A glutamate lies on a strand of the target, its negative charge close to a cluster of aromatic rings on the neighbouring loops. The target is the immunity repressor from Fromanvirus, or possibly one domain of it, and the binder is a helical miniprotein of 94 residues.

Target sequence: MIWVLDSKALGEREGFDLRVEVTYDEDGRPADYDCYDEATVQAWEKGEWEFTLLRVVASKRGHELGSAYLGGVERGWFPREDHADLWVDPLSDECIADYTDDMIEEALQLAKAELAALVA

Starting binder: SEELRRLLEELMRFIEERRREGRSAREVVEELRRRNADVSGDVFDEYRGDMERLAALVLHDMERGRKRNVKYHARRLLAVLRLARRVDEELRRQ

Backbone model:
Amino acid sequence: MIWVLDSKALGEREGFDLRVEVTYDEDGRPADYDCYDEATVQAWEKGEWEFTLLRVVASKRGHELGSAYLGGVERGWFPREDHADLWVDPLSDECIADYTDDMIEEALQLAKAELAALVA
Amino acid sequence: SEELRRLLEELMRFIEERRREGRSAREVVEELRRRNADVSGDVFDEYRGDMERLAALVLHDMERGRKRNVKYHARRLLAVLRLARRVDEELRRQ
């Protein structure tokens, strides 16, 4: 079962509707990384922030035809040493430009291939 | 943009070279500090923790062959570096 935590429309391109969805990254564990201290791992365990999986989806007439993925993405109230907690939102306008171009390209290529296979 | 794409590729190459040398995330950020010496140390230090975390994520993903994650976290690191520079420039105007 996939819980979509958040989503954002990315518009239409080449006849496909594009969106990005945020879900939990079930494979990601902060404790497996050297860069997260104990307090940060505990904040994750309490649900204050999460590792997420981003999915760009290309669809047509309500059918999902191509997807691209990016896991291990921080989201939520992220603790910072000597600073107030930081709200991290991978769907913010500032963040979204960092990853979507590549993922959109992949999702569209897969969607075009799927559509071509259906009409062949 | 093309300029941002070029800067990102340069940063990724820089970090990969440091990885081959066996450098830690802290050492990577120390070198970035030296290469950005025109940014005041106080401003740079405000973002040092964020940069070390992101550099560690890049190094982690490089060891695991996760190319998309490498690019993503390197972009975040580049954004922090550019933010530090913008903050420094703004403070100098005041």

All structures and outcomes here are computed rather than measured, so real binding may differ.

That glutamate is the target's E74. At the start, the binder's third helix lies along the target loops carrying Y33, C35, Y36, F78, R80 and H83. Its fourth helix meets the target strand from Y69 to E74 and an acidic helical stretch from D98 to E106. Each candidate edits the binder, starting from the best design so far, and is compared with that design.

What happens with R53→L + R66→P, in the third helix and the loop after it? Predicted affinity is far lower. R53 normally rests against the target's C35, Y36 and F78 and forms a salt bridge with E74, while R66 only grazes the target's Y33. The candidate cannot be placed reliably on the target. Leucine has no charge to offer and proline restricts the backbone, so either edit could contribute.

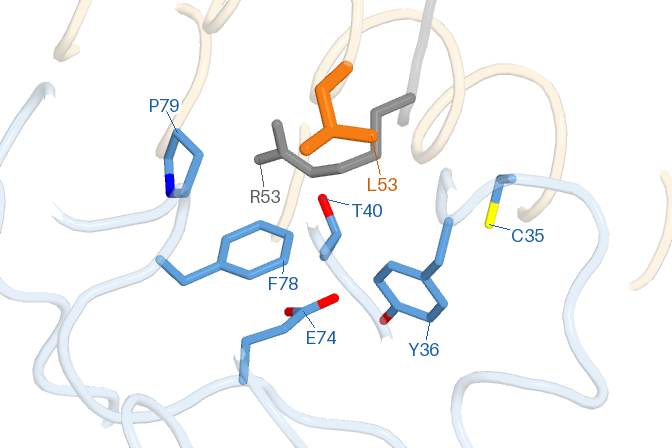
R53→L near the target's C35, Y36, E74 and F78, with the old side chain gray, the new one orange and target residues blue. Dashes in these pictures mark polar contacts in a single prediction; the text counts only contacts that most of the models share.

Does V87→A, late in the fourth helix, make a difference? The candidate scores about level with the start and is set aside. Neither valine nor alanine keeps contact with the target. Elsewhere, the salt bridge to the target's D102 passes from the binder's R68 to K71, apparently an even trade.

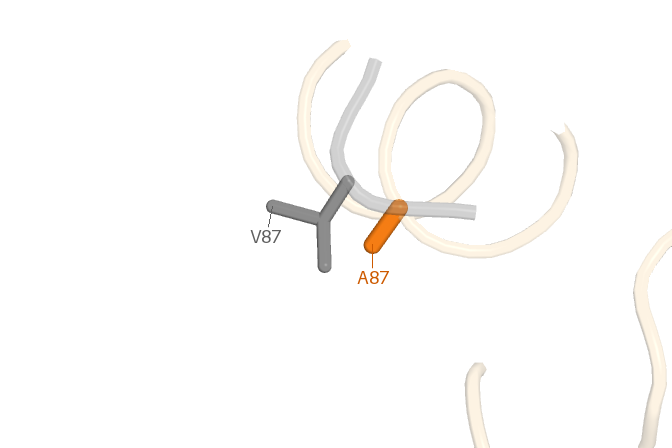
V87→A, with no target residue close enough to be drawn.

How does the binder fare with E46→V + Y72→R, one edit on each interface helix? The modelled interaction gets weaker. In the start, E46 hydrogen-bonds to the target's H83, and the ring of Y72 lies against the target's L70, V73 and Y99. With both changed, the binding arrangement is uncertain. A charged arginine seems a poor match for that largely nonpolar patch, though this pair cannot separate the effects.

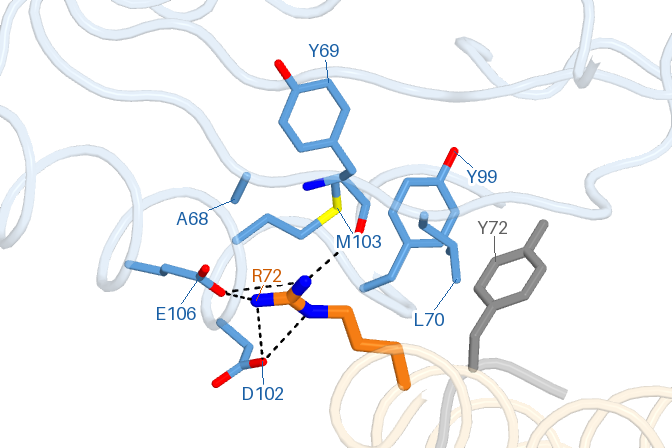
Y72→R, with target residues including L70, Y99, D102 and M103.

What of H60→I, toward the end of the third helix? Predicted affinity is essentially unchanged, and histidine stays. Isoleucine leans on the target's Y33 just as histidine does, suggesting that this contact needs some bulk but no ring. The binder's R53 loses touch with the target's C35 at no evident cost.

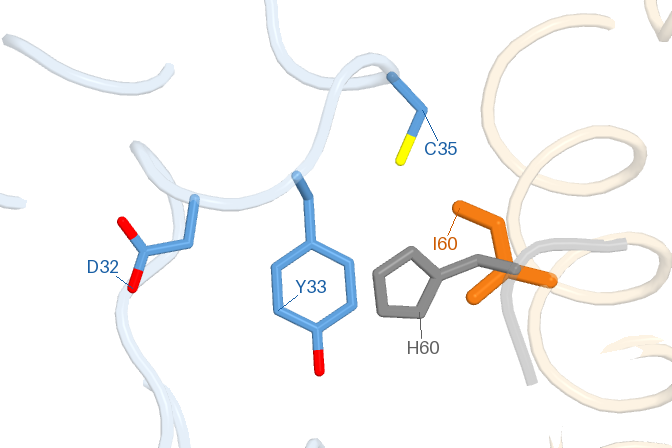
H60→I beside the target's D32, Y33 and C35.

And if the edit is A25→P, in the second helix? The modelled interaction holds steady, and the edit is not kept. Neither residue has a lasting contact with the target, although the binder's R53 again slips away from the target's C35. Proline often disrupts helices, but this position seems to accommodate it.

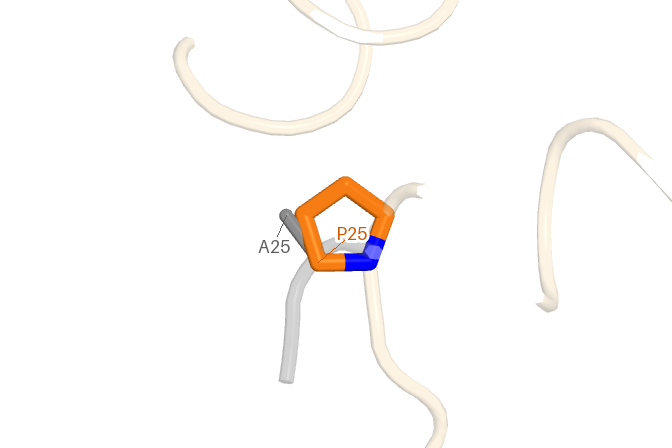
A25→P, with no target residue near enough to appear.

What does R53→F do in the third helix? It scores far below the start. Phenylalanine could in principle lie among the target's Y36 and F78, as arginine does, but it cannot form the salt bridge to E74, and no dependable complex emerges. Since this edit stands alone, we can infer that a large, flat side chain is not enough here.

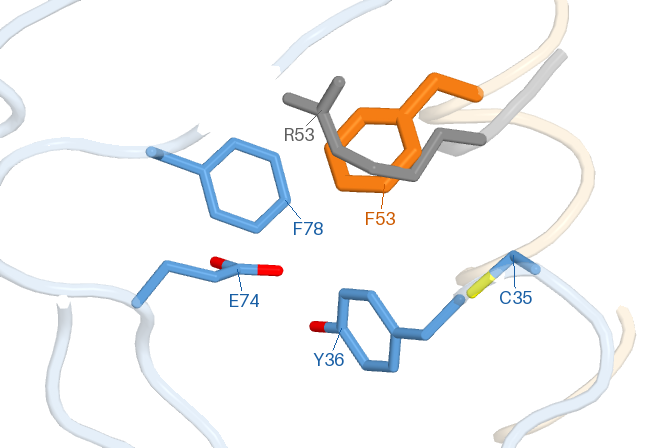
R53→F among the target's C35, Y36, E74 and F78.

Where does E46→S + L57→T, both in the third helix, leave us? The pair is predicted to diminish binding. It removes the glutamate that bonds to the target's H83 and the leucine that nestles against the target's Y33, C35 and Y36, leaving the binder's placement unresolved. Shorter, more polar threonine probably covers that patch less well, but its share of the loss is unknown.

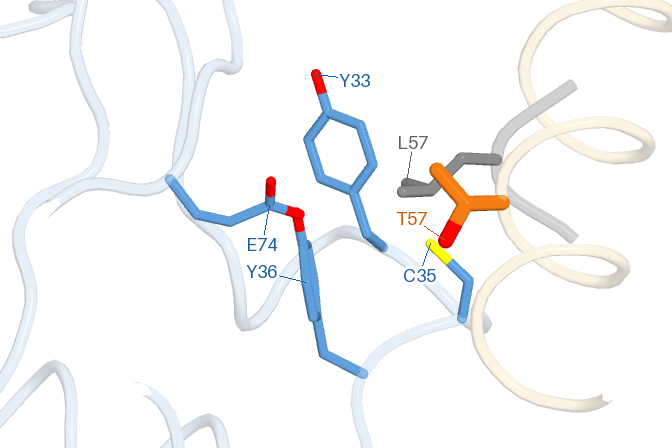
L57→T with the target's Y33, C35, Y36 and E74.

What would you expect from R76→Q, in the fourth helix? Predicted affinity is lower. Arginine forms a salt bridge with the target's E74, whereas neutral glutamine merely brushes D98. The binder's R53 also loses its own bridge to E74 and its contacts with the target's C35 and Y36. New contacts from the binder's H60, R66 and Y72, to the target's C35, Y33 and D98 respectively, apparently fail to make up for leaving E74 unpaired.

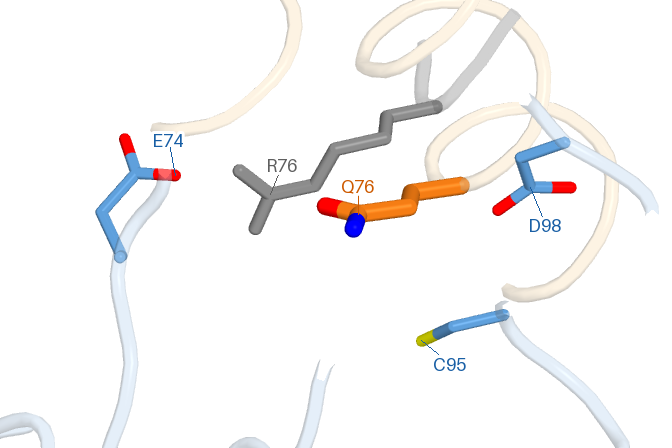
R76→Q near the target's E74, C95 and D98.

How about A56→G, in the middle of the third helix? This candidate scores above the start and becomes the best design so far. Alanine's methyl group sits against the target's C35; glycine hardly reaches it, and the binder's R53 loses that contact too. Glycine also tends to destabilize helices, so the contacts do not explain the gain.

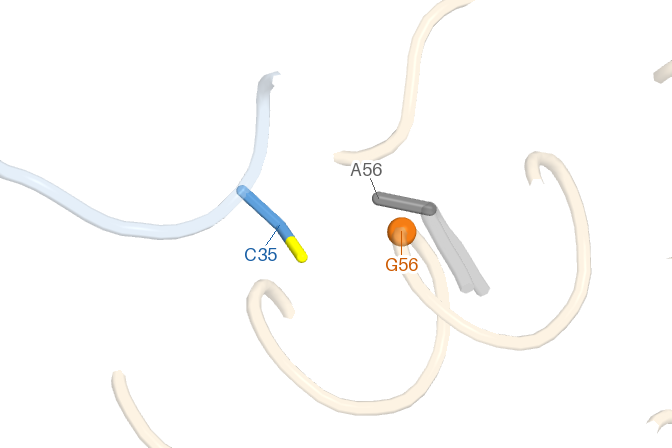
A56→G next to the target's C35.

With G56 carried forward, what follows from Y72→Q in the fourth helix? The modelled interaction gets much weaker. Tyrosine covers the target's L70, V73 and Y99, and with glutamine the binder finds no convincing position. The likely reason is that a flexible, polar side chain cannot replace a broad ring on a nonpolar surface.

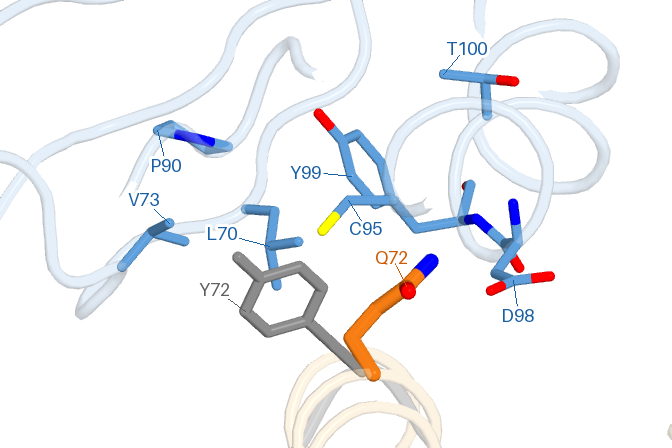
Y72→Q laid onto the earlier design's pose, with target residues including L70, V73 and Y99.

What comes of R68→V + K71→L, early in the fourth helix? Predicted affinity is lower. R68 hydrogen-bonds to the backbone of the target's Y69, lies along L70 and M103, and pairs with the charges of D102 and E106. Valine keeps only the L70 contact. K71 has no steady partner in this design, and leucine just skims the target's D102, so the lost arginine is the likelier cause, though it is not tested alone.

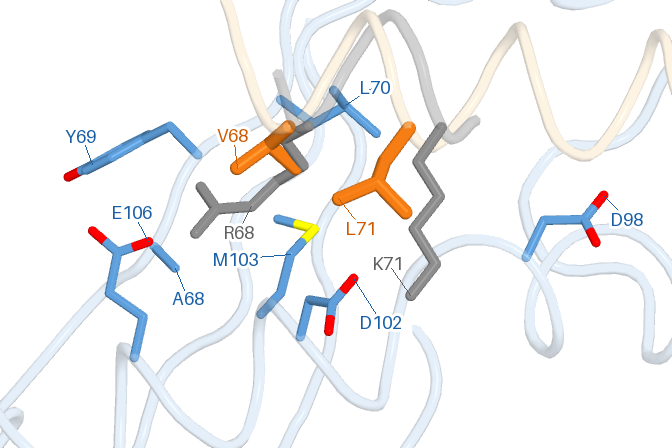
R68→V + K71→L, with target residues including Y69, L70, D102, M103 and E106.

How does R53→P + K71→Y compare, with an edit in each interface helix? It scores far below the best design so far. Proline removes the side chain that reaches the target's Y36, E74 and F78, and may also distort the third helix. K71 has no regular contact to lose, but without a trustworthy complex we cannot tell what tyrosine does there.

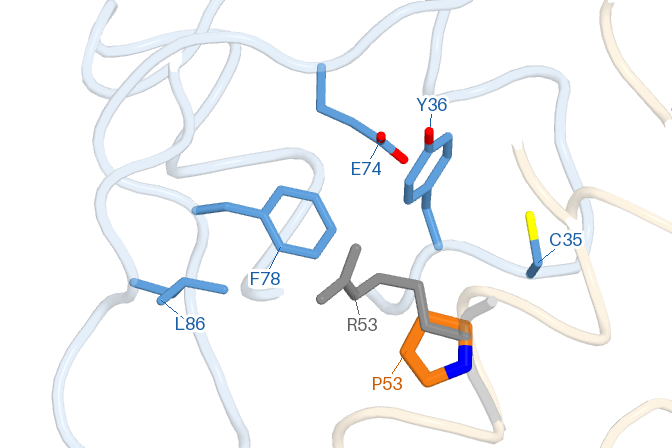
R53→P amid the target's C35, Y36, E74, F78 and L86.

What if the third helix takes E46→L + R53→V? Together they are predicted to diminish binding greatly. The candidate gives up the glutamate beside the target's H83 and the arginine bridging to E74, and its position on the target becomes uncertain. Both replacements are nonpolar, and this candidate by itself cannot tell us which matters more.

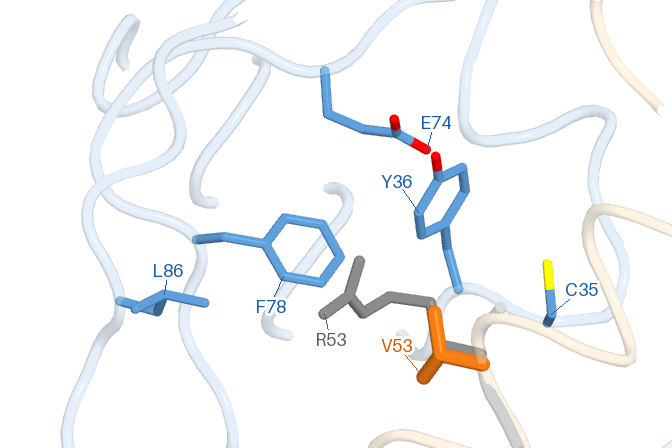
R53→V with the target's C35, Y36, E74, F78 and L86.

What, then, does E46→L do alone? Predicted affinity stays about the same, and the edit is not adopted. Leucine still hydrogen-bonds to the target's H83, using its own backbone, so the glutamate side chain appears dispensable. That points to R53→V as the main source of the previous candidate's loss.

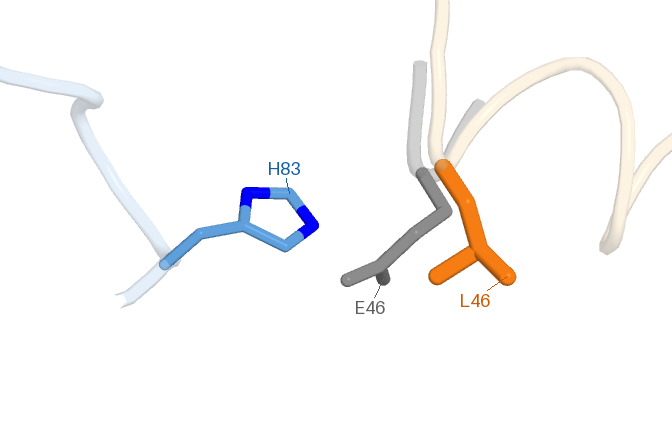
E46→L beside the target's H83.

And R53→I, also by itself? The modelled interaction gets far weaker. Isoleucine still touches the target's F78, but the contact with Y36 and the salt bridge to E74 are gone, and the binder's R68 loses its bridge to the target's D102. Every replacement tried at position 53 fits one reading: this spot favors a long side chain that lies against rings and ends in a positive charge.

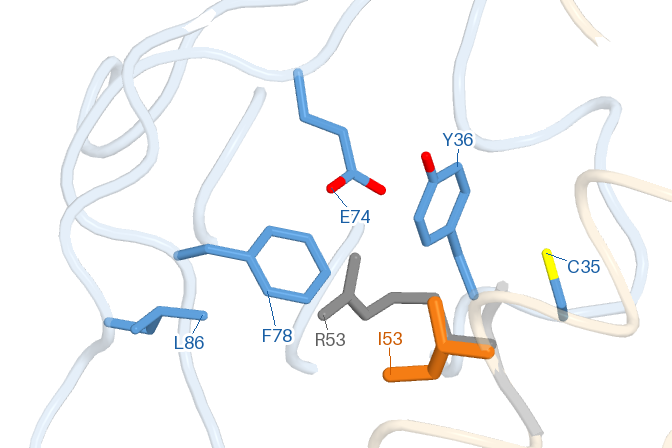
R53→I among the target's C35, Y36, E74, F78 and L86.

Which way does D61→H + R75→A go, in the third and fourth helices? Predicted affinity is higher, and both edits join G56 in the best design so far. D61 has no settled contact, while histidine lightly touches the target's Y33. R75 lies against the target's D98, while alanine meets C95 and Y99, and the binder's E46 gains a backbone hydrogen bond to the target's R80. A small side chain may let the helix sit closer, or removing an aspartate may help near an acidic target; neither edit can take the credit alone.

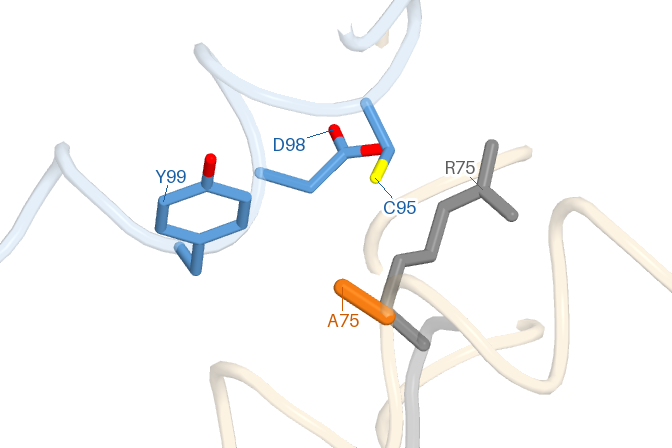
R75→A near the target's C95, D98 and Y99.

Does K71→R, in the fourth helix, shift anything? It scores roughly even with the best design so far, so lysine remains. By now K71 rests on the target's Y99 and forms a salt bridge with D101, whereas arginine only grazes D98. Losing those contacts costs little, which suggests that they carry little of the interface.

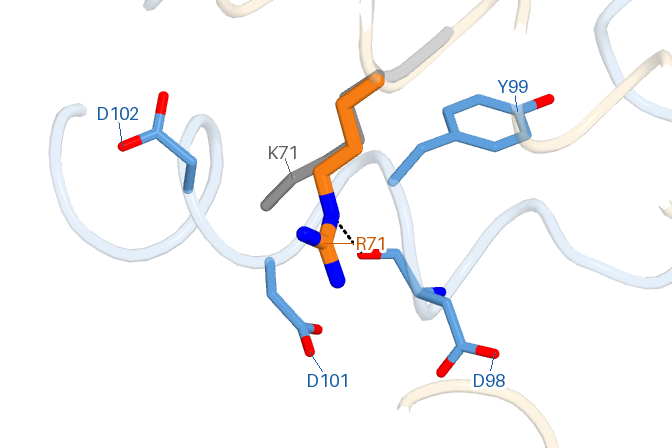
K71→R with the target's D98, Y99, D101 and D102.

What is the effect of H73→Y, in the same helix? It is predicted to boost binding, and it is carried forward. Histidine scarcely reaches the target's G72, but the longer tyrosine hydrogen-bonds to the backbone of G72 and E74 and lies against E74. The binder's A75 gains contact with the target's D98, and R76 trades its salt bridge to E74 for contact with the target's C95. The new hold on the strand plausibly outweighs that lost bridge, especially as R53 keeps its own.

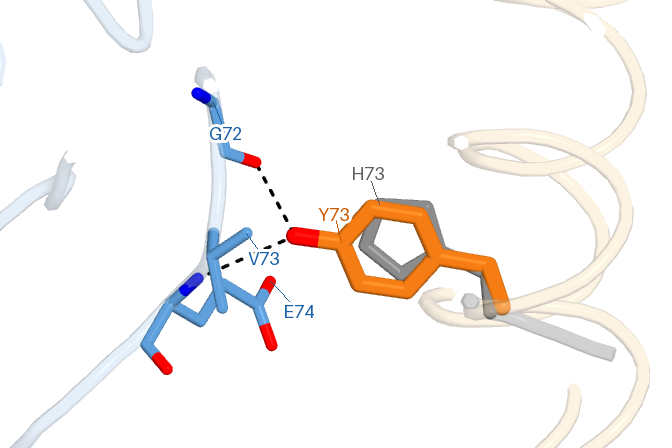
H73→Y alongside the target's G72, V73 and E74.

How does the design respond to R68→N + Y72→E, both in the fourth helix? Predicted affinity is much lower, and neither edit is kept. No reliable complex is found, so we reason from the old contacts. Asparagine lacks the reach and charge that tie R68 to the target's D102 and E106. Glutamate replaces the ring covering the target's L70, V73 and Y99 and brings a negative charge toward an acidic surface. Both may contribute.

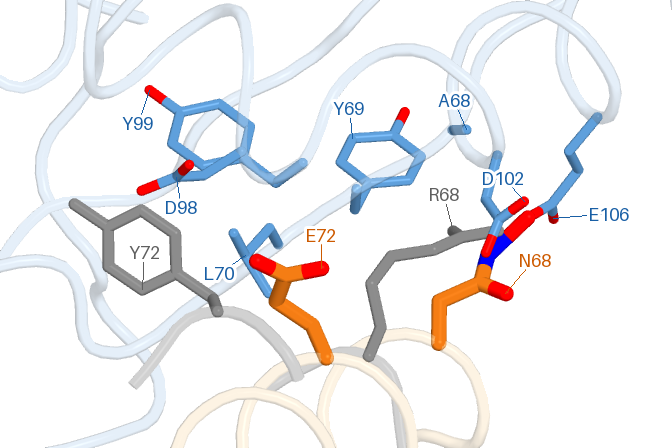
R68→N + Y72→E, with target residues including L70, Y99, D102 and E106.

The best design overall carries A56→G + D61→H + H73→Y + R75→A. It scores far above the start, and its interface is predicted with confidence.

Final binder: SEELRRLLEELMRFIEERRREGRSAREVVEELRRRNADVSGDVFDEYRGDMERLAGLVLHHMERGRKRNVKYYAARLLAVLRLARRVDEELRRQ

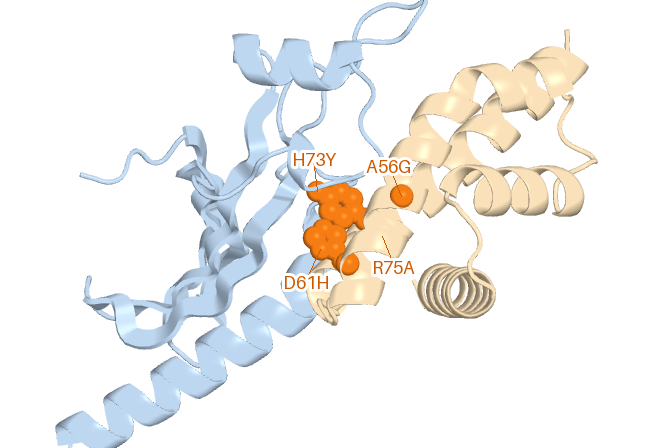
The whole final complex, with the target pale blue, the binder pale orange and the side chains that differ from the start as orange spheres.

So what does this target want from a binder? The predictions most clearly favor arginine at position 53, lying against the target's Y36 and F78 while pairing with E74, and tyrosine at 72, covering the target's L70, V73 and Y99. They also favor tyrosine at 73, where it reaches the backbone of the target's strand. On the evidence of paired edits, they prefer arginine at 68 for the target's D102 and E106, and leucine at 57 for its Y33, C35 and Y36.

Around that core, the predictions favor glycine at binder position 56 and the combination of histidine at 61 with alanine at 75. Arginine does better than glutamine at 76, although its salt bridge is absent from the final design. Positions 25, 46, 60, 71 and 87 tolerate the single edits tried. What the predictions argue against is an uncharged side chain at 53, however hydrophobic, a polar or charged one in place of the ring at 72, and probably a short, neutral one at 68.